Reshaping a minibinder against a bacterial Holliday junction resolvase

The target was a bacterial Holliday junction resolvase, with this sequence: MSGKRSRTKGAVGQTAVKNMLLDRDWRVAQLTAGVKSEDILAIDPSGKEWSVEVKNCASILPAHKKQAMEQAEKRGRPWMLVSKLSGTSSWVVQRQGVLPDIWR

The starting minibinder had this sequence: QELEEEFEAKMSDEEVLEIVSAIMDPDFSIAQLRRMLEKLKARPNKNKKRYRIRVTFDPDSNLETFILEEL

Here is the predicted structure of the unmutated complex.
């Protein structure tokens, strides 16, 4: 009987995030050879390409803002980072490039 | 200048995953988050945990951050 173990304490893998994206009508390309990060190349329902990264980490790192800016300029596409905080039920999702207007 | 909104919510493990996956939608917005959290209030409280949800937007970097923190 394994139903009592909290699923939110476990690590998140790229497969779980890929399945979430597929469930939301994204297309997911295979990891490309030569990419040193654990990036997923994903295509949203409108056909726009995204770089999606998955991390299991102990804390949120301040450098993610600078990384997002640099990747957007270098690659010409938006970036999303899905982080699960180790040993907790906490999540962080960071995404770039689409939505200054969501705050109106 | 940076924008910030904060919410408190009670969510089950499954409901947290619903929010996380919805955030992945490119057009997901704060208004949609509010609507989802209101709908979750109507669901049974069984197995819910307390969360703080903090949403920030940095217009200089065009970066949105959604922190779903278990309290």
């Amino acid at each position: 009987m394994s139903g009592k173990r909290s699923r939110t304490k476990g690590a998140v893998g790229q497969t779980a995030v890929k399945n979430m994206l597929l469930d939301r009508d994204w297309r997911v390309a295979q990891l490309t050879a030569g990419v040193k990060s654990e990036d997923i190349l994903a295509i949203d329902p409108s056909g726009k390409e995204w770089s999606v990264e998955v991390k299991n980490c102990a804390s949120i790192l301040p450098a993610h803002k600078k990384q997002a800016m640099e990747q957007a300029e270098k690659r010409g596409r938006p970036w999303m980072l899905v982080s699960k905080l180790s040993g907790t039920s906490s999540w962080v999702v960071q995404r770039q490039g689409v939505l200054p207007d969501i705050w109106r | 200048q940076e924008l910030e909104e904060e919410f408190e919510a009670k969510m089950s493990d499954e409901e947290v995953l619903e929010i996380v996956s919805a955030i992945m939608d490119p057009d997901f917005s704060i208004a949609q988050l509010r609507r989802m959290l209101e709908k979750l209030k109507a669901r049974p409280n069984k197995n819910k945990k307390r969360y703080r949800i903090r949403v920030t937007f940095d217009p200089d970097s065009n970066l949105e951050t959604f922190i779903l923190e278990e309290l």

All structures and effects on binding described here came from computed predictions, not from measurements.

The first trial made four replacements in the binder, L3→Q, A22→P, E64→Q and I67→V, and left predicted binding about the same. On the binder's third strand, Q64 traded a salt bridge with the target's R95 for a hydrogen bond, while the smaller V67 still touched target V92 but no longer reached I60. Q3, on the first strand, added a hydrogen bond to target W103, and P22, in the first helix, settled against target R24. Gains and losses may have cancelled, and the starting design was kept.

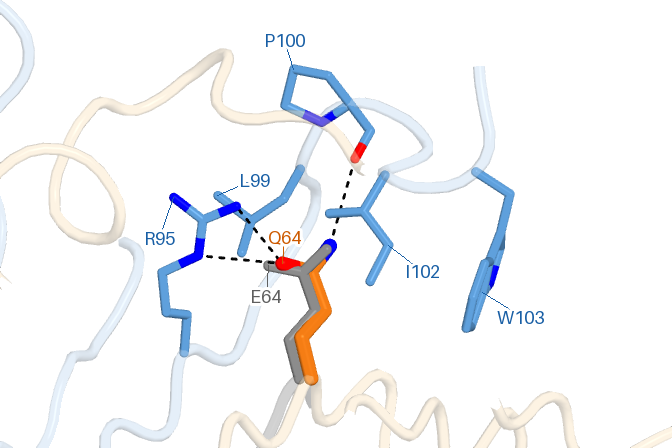
The binder's E64→Q beside target R95 and I102, with the old side chain in gray, the new one in orange and target residues in blue. Throughout, dashed lines are the polar contacts of just the one model drawn; the discussion ignores those that don't recur across predictions.

Trial 2 paired F57→Q with F66→Y and was predicted to boost binding. On the second strand, F57 had simply rested against the target's W103, whereas Q57 also formed a hydrogen bond to it. Tryptophan has a ring NH, so it can suit a polar partner. On the third strand, Y66 kept its backbone bond to target V93 and its contact with target R95, and now leaned on V93 too. Either replacement could have been responsible, and both were carried forward in the best design so far.

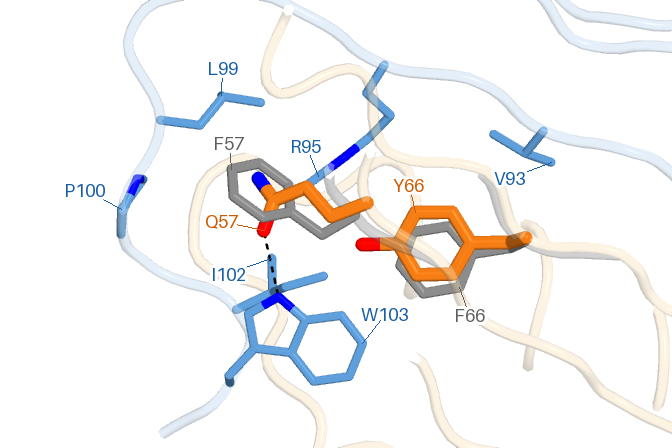
F66→Y and F57→Q, with the target's V93, R95 and W103.

With E4→L and Q57→I, trial 3 diminished predicted binding. E4, on the first strand, had only grazed the target's W103, and L4 found no lasting partner. Isoleucine has no side-chain group for hydrogen bonding, and I57 lost hold of W103 altogether, as did the binder's L3. Loosening around this tryptophan seemed the likeliest cause.

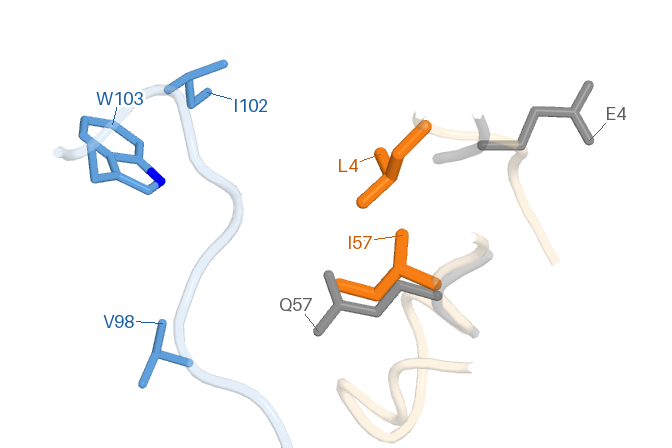
Q57→I and E4→L near the target's V98, I102 and W103.

Trial 4 combined A22→G, S29→Q, E64→K and E70→D, a set predicted to diminish binding. K64 kept its backbone bond to the target's R95 but lost the salt bridge, placing a positive charge near another, a plausible cost. In the loop after the first helix, Q29 touched target D101 where serine had touched R104. G22 remained marginal, and added contacts from the third strand's D70 to target T88, S89 and S90 did not rescue the set.

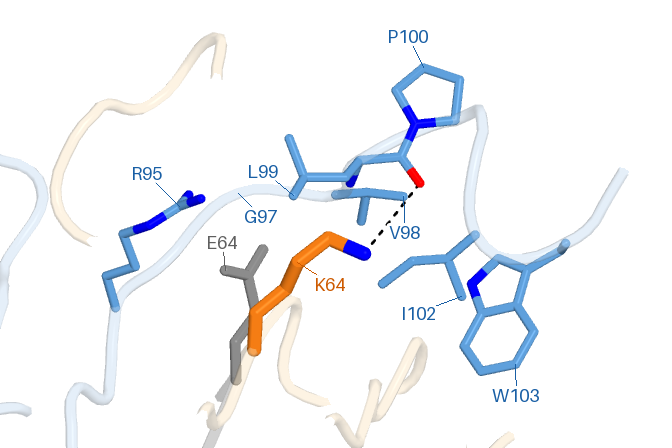
E64→K among the target's R95, G97, L99 and I102.

Next came E4→D, D25→E, D58→N and E64→M, and this fifth trial was predicted to diminish binding sharply. Salt bridges vanished across the interface: from loop position 25 to target R24, from second-strand position 58 to target K65, and from position 64 to target R95. E25 kept its negative charge, which suggested that side-chain length mattered there too. D4 made no stable contact. The lost charge pairs probably hurt, though their shares could not be separated.

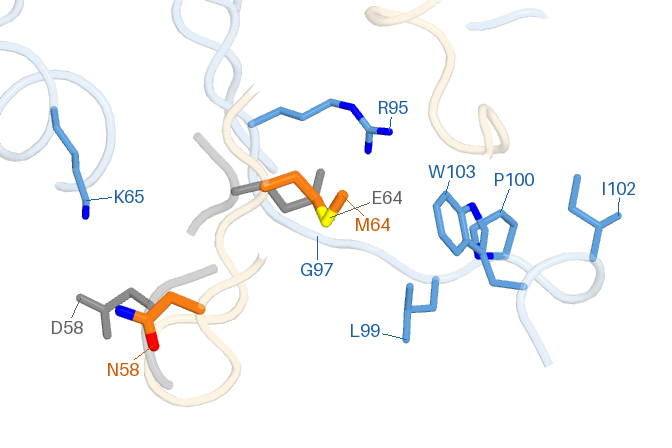
E64→M and D58→N, with the target's K65, R95 and I102.

V16→P and V55→T made up trial 6, which diminished modelled binding. Each valine had lain against a target tryptophan, V16 in the first helix against W91 and V55 on the second strand against W103, and neither successor held that contact. Proline tends to disturb helices, and threonine swaps one of valine's methyl groups for a hydroxyl, so either might have weakened the nonpolar fit.

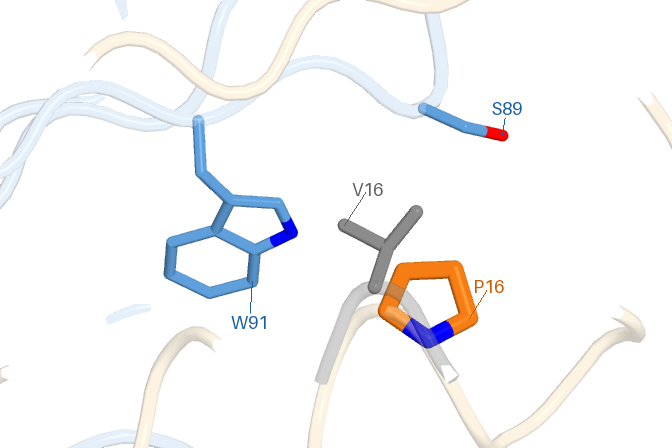
V16→P beside the target's S89 and W91.

Trial 7 introduced M24→L, P26→K, D60→R and E70→I, and predicted binding diminished. M24, in the first helix, had reached into a hydrophobic patch formed by the target's M20, L21, M80 and V82, and the shorter, branched leucine missed V82. In the adjoining loop, K26 gave up proline's contacts with target W26 and W50. I70 lost a hydrogen bond to the backbone of target S89, while loop residue R60 had no regular partner. Poorer coverage of nonpolar surface was one reasonable explanation.

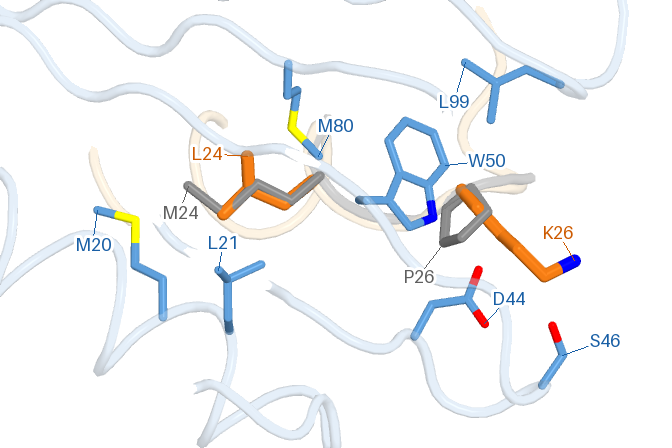
M24→L and P26→K, with the target's M20, L21, D44, W50 and M80.

In trial 8, I23→E and S29→E were predicted to diminish binding greatly. I23, in the first helix, had nestled against the target's V93 and bonded through its backbone to target R95, while S29 had touched target R104. The variant could not be placed reliably on the target, so its contacts were unknown. Burying a charge beside valine would be costly, but that remained an inference.

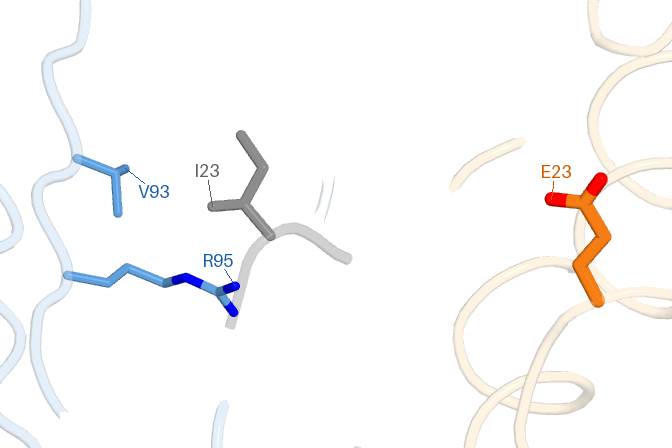
I23→E near the target's V93 and R95, with the variant laid onto the earlier design's pose.

The ninth trial, V20→I, D25→N, S29→N and E69→R, diminished computed binding. Asparagine resembles aspartate without the charge, and N25 lost both the salt bridge and the close fit with the target's R24. N29 moved from target R104 to I102, and on the third strand R69 let go of target I60. In the first helix, the larger I20 reached target V93 as well as W91, apparently too little to offset the rest.

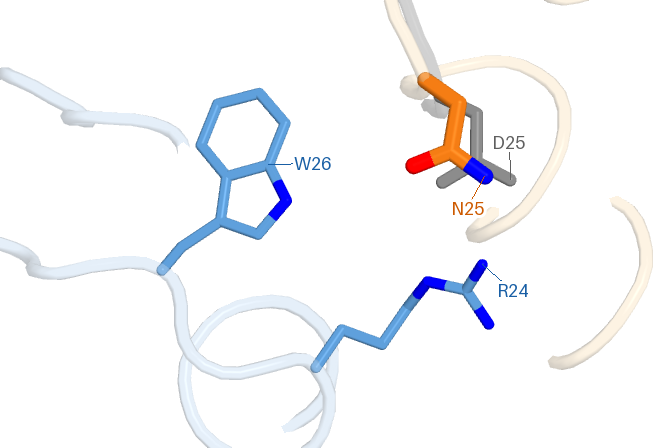
D25→N beside the target's R24 and W26.

Trial 10 tested E14→K and K49→G, and predicted binding hardly moved. Position 14, in the first helix, had no persistent contact with either charge. Removing the lysine side chain on the second strand erased a hydrogen bond to the target's S89, which therefore looked dispensable. The trial 2 sequence remained the best design so far.

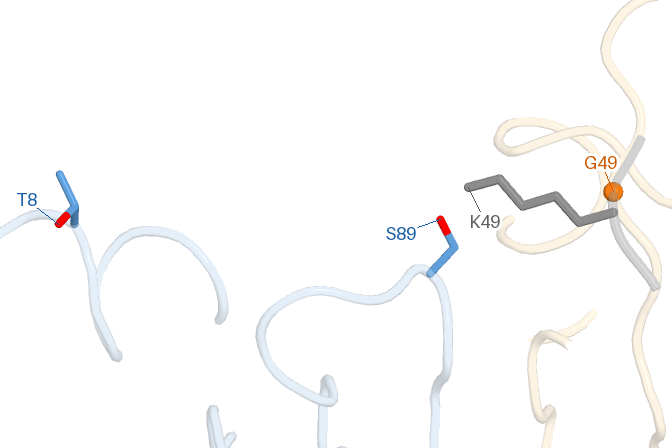
K49→G, with the target's T8 and S89.

Together, E14→Y, P26→Q, I30→L and E64→K were predicted to diminish binding in trial 11. K64 again forfeited the salt bridge to the target's R95. Q26 left target W26 and W50, forming hydrogen bonds to S46 and R95 instead. In the second helix, I30 had paired its backbone with target I102 and touched W103, but L30 did neither, despite its similar chemistry. Y14 stayed out of the interface, leaving the other three replacements as likelier causes.

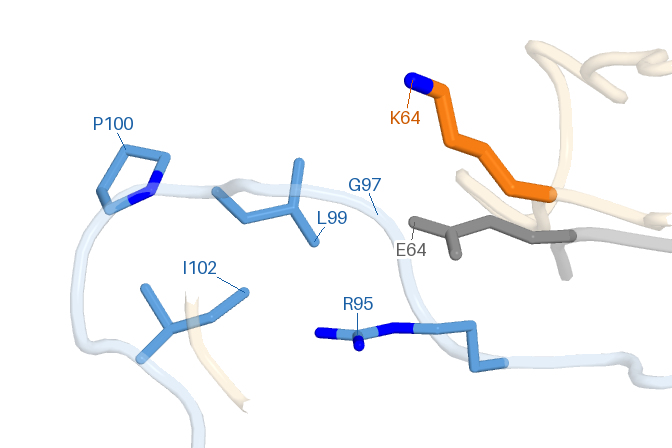
E64→K near the target's R95, G97 and I102.

Trial 12 brought L3→R, F28→T, S29→T and L63→T, which boosted predicted binding. Arginine offers a long stem and a charged tip, and R3 stayed against the target's W103 while adding a salt bridge to D101. On the third strand, L63 had touched target W79 and Q96, whereas T63 kept W79, left Q96, and both touched and hydrogen-bonded to target K65. In the loop, T28 stayed peripheral and T29 remained against target R104. The new polar contacts may have driven the gain, though none was tested alone. All four replacements entered the best design so far.

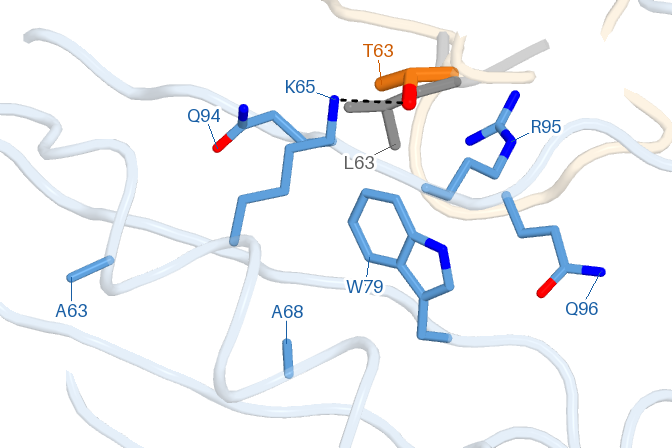
L63→T among the target's K65, W79 and Q96.

For L17→P, T29→I, V55→M and E64→M in trial 13, the prediction was greatly diminished binding. P17 put a proline in the first helix and lost the target's W91, while I29 came away from target R104. M64 lay against target R95, V98 and L99 but could not form the salt bridge, and M55 gained contact with target W103. The added nonpolar contact seemed a poor substitute for what was lost.

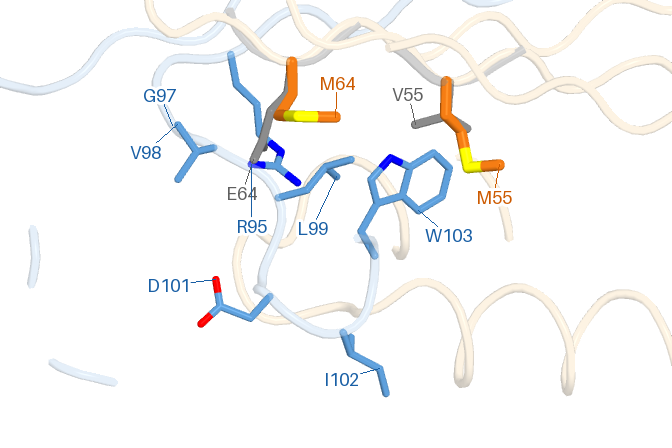
E64→M and V55→M, with the target's R95, V98, L99 and W103.

Trial 14 made the replacements R3→I and T63→P, and modelled binding diminished steeply. I3 still touched the target's W103 and P63 still touched its W79, but the salt bridge to target D101 and the hydrogen bond to target K65 were gone. That fitted the idea that these polar contacts were useful, although proline might also have distorted the third strand.

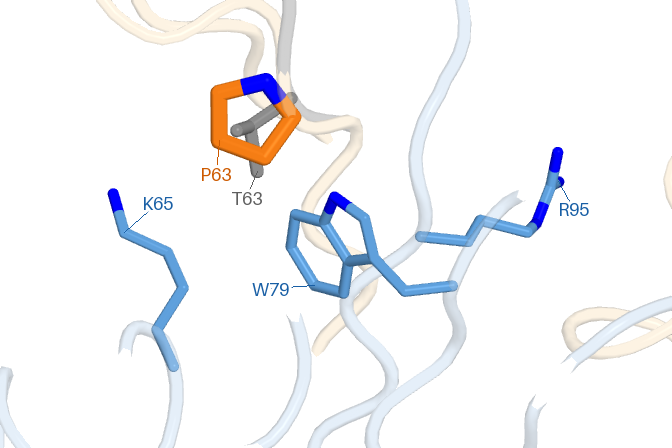
T63→P beside the target's K65, W79 and R95.

D27→E and N62→G, in trial 15, left predicted binding essentially unchanged. In the loop, E27 preserved aspartate's salt bridge and backbone hydrogen bond to the target's R104, so either acid appeared to serve. On the third strand, G62 shed the side-chain contacts with target G97 but kept the bond between their backbones. Neither replacement was retained.

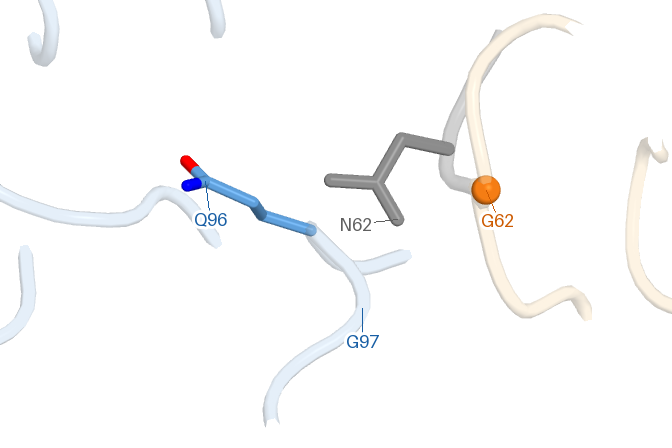
N62→G next to the target's Q96 and G97.

Trial 16 coupled A22→E with I67→L, with no real change in expected binding. E22 formed a salt bridge with the target's R24, which alanine had only brushed. L67 drew back from target V92, while the binder's neighboring L68 gained contact with target W91. These shifts may have balanced, and the best design so far stood.

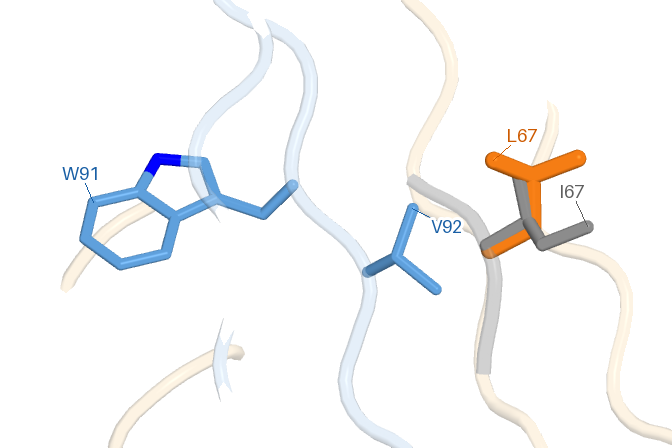
I67→L, with the target's W91 and V92.

In trial 17, E4→I, D25→L, P26→A and Y51→F were predicted to diminish binding. L25 lay against the target's R24 and W26 but lacked the salt bridge. The small A26 kept target W50 while losing proline's contacts with target W26 and R95. I4 remained at the margin, and F51 on the second strand touched target S89 as tyrosine had, so the loop replacements were the more probable cause.

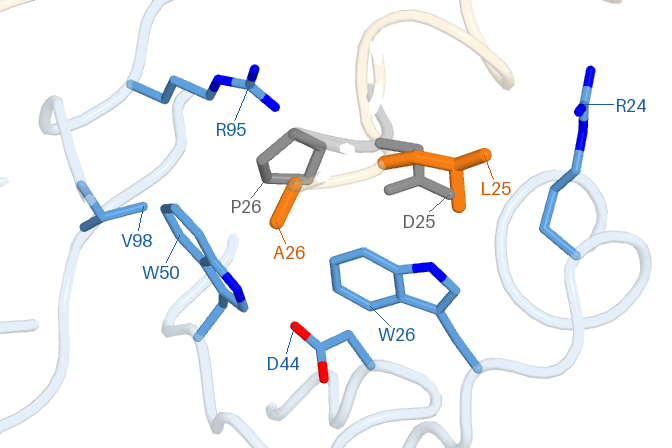
P26→A and D25→L among the target's R24, W26, W50 and R95.

With Q57→E and N62→K in trial 18, computed binding held about level. E57 touched and hydrogen-bonded to the target's W103 just as glutamine had, consistent with a preference for an oxygen that can accept a hydrogen bond. K62 kept only the backbone link to target G97. The pair was not carried forward.

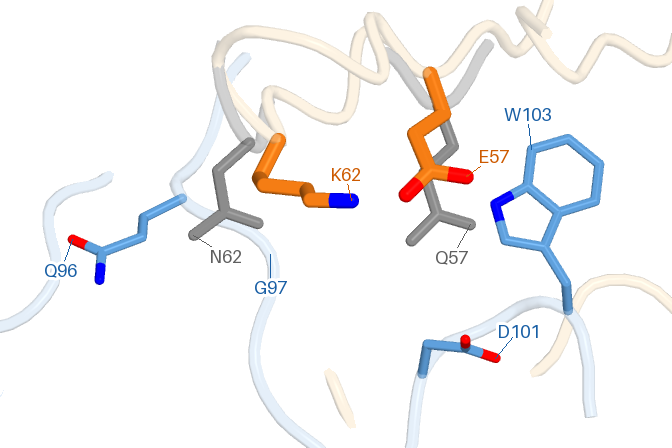
N62→K and Q57→E, with the target's G97, D101 and W103.

Trial 19 applied E4→T and N62→G and made no appreciable difference to predicted binding. T4 merely skimmed the target's W103, like the glutamate before it. G62 again held the backbone bond to target G97, suggesting that asparagine's extra contacts contributed little.

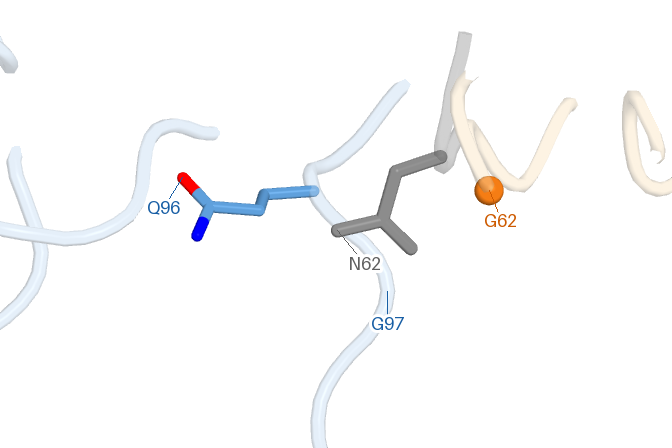
N62→G alongside the target's Q96 and G97.

The overall best was the design from trial 12, which carried F57→Q and F66→Y together with L3→R, F28→T, S29→T and L63→T. These were predicted to boost binding greatly over the start, and the interface was modelled with confidence.

Its sequence was: QEREEEFEAKMSDEEVLEIVSAIMDPDTTIAQLRRMLEKLKARPNKNKKRYRIRVTQDPDSNTETYILEEL

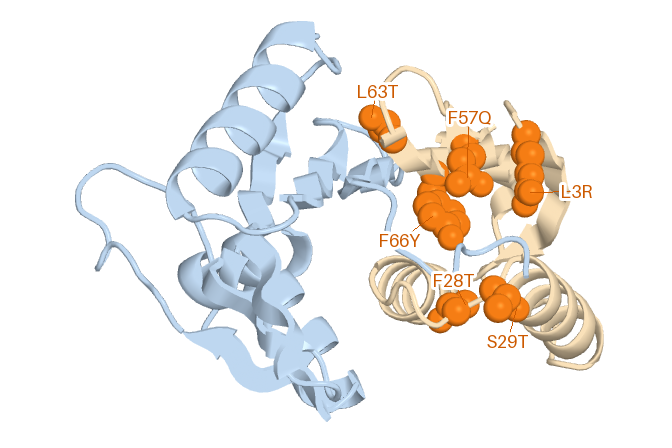
The whole final complex, with the target in pale blue, the binder in pale orange and side chains that differ from the start as orange spheres.

The predictions favored a binder whose third strand paired with the target's backbone, through binder positions 62, 64, 66 and 68 opposite target G97, R95, V93 and W91. Alongside it they favored a nonpolar helix face, with binder L17 and V20 on target M20 and W91, I23 on target V93, and a long, flexible M24 reaching target M80 and V82. Binder P26 suited target W26 and W50, and binder I30 suited target I102 and W103.

Around that core, the preferred designs had matched polar partners: aspartate at binder position 25 for target R24, an acid at 27 for target R104, and glutamate at 64 for target R95, with glutamine apparently tolerated. They also had glutamine or glutamate at 57 for target W103, arginine at 3 for target D101, threonine at 63 for target K65 and tyrosine at 66 for target V93 and R95. Side chains at binder positions 14, 49 and 62 seemed to matter little.

The predictions disfavored sets that put lysine or methionine at binder position 64, a charge at 23, or proline at 16, 17 or 63, and those that replaced the binder's D25 or P26. Because every replacement was tested in company, each of these preferences remained an inference, firmest where the same lost contact accompanied diminished predicted binding in several trials.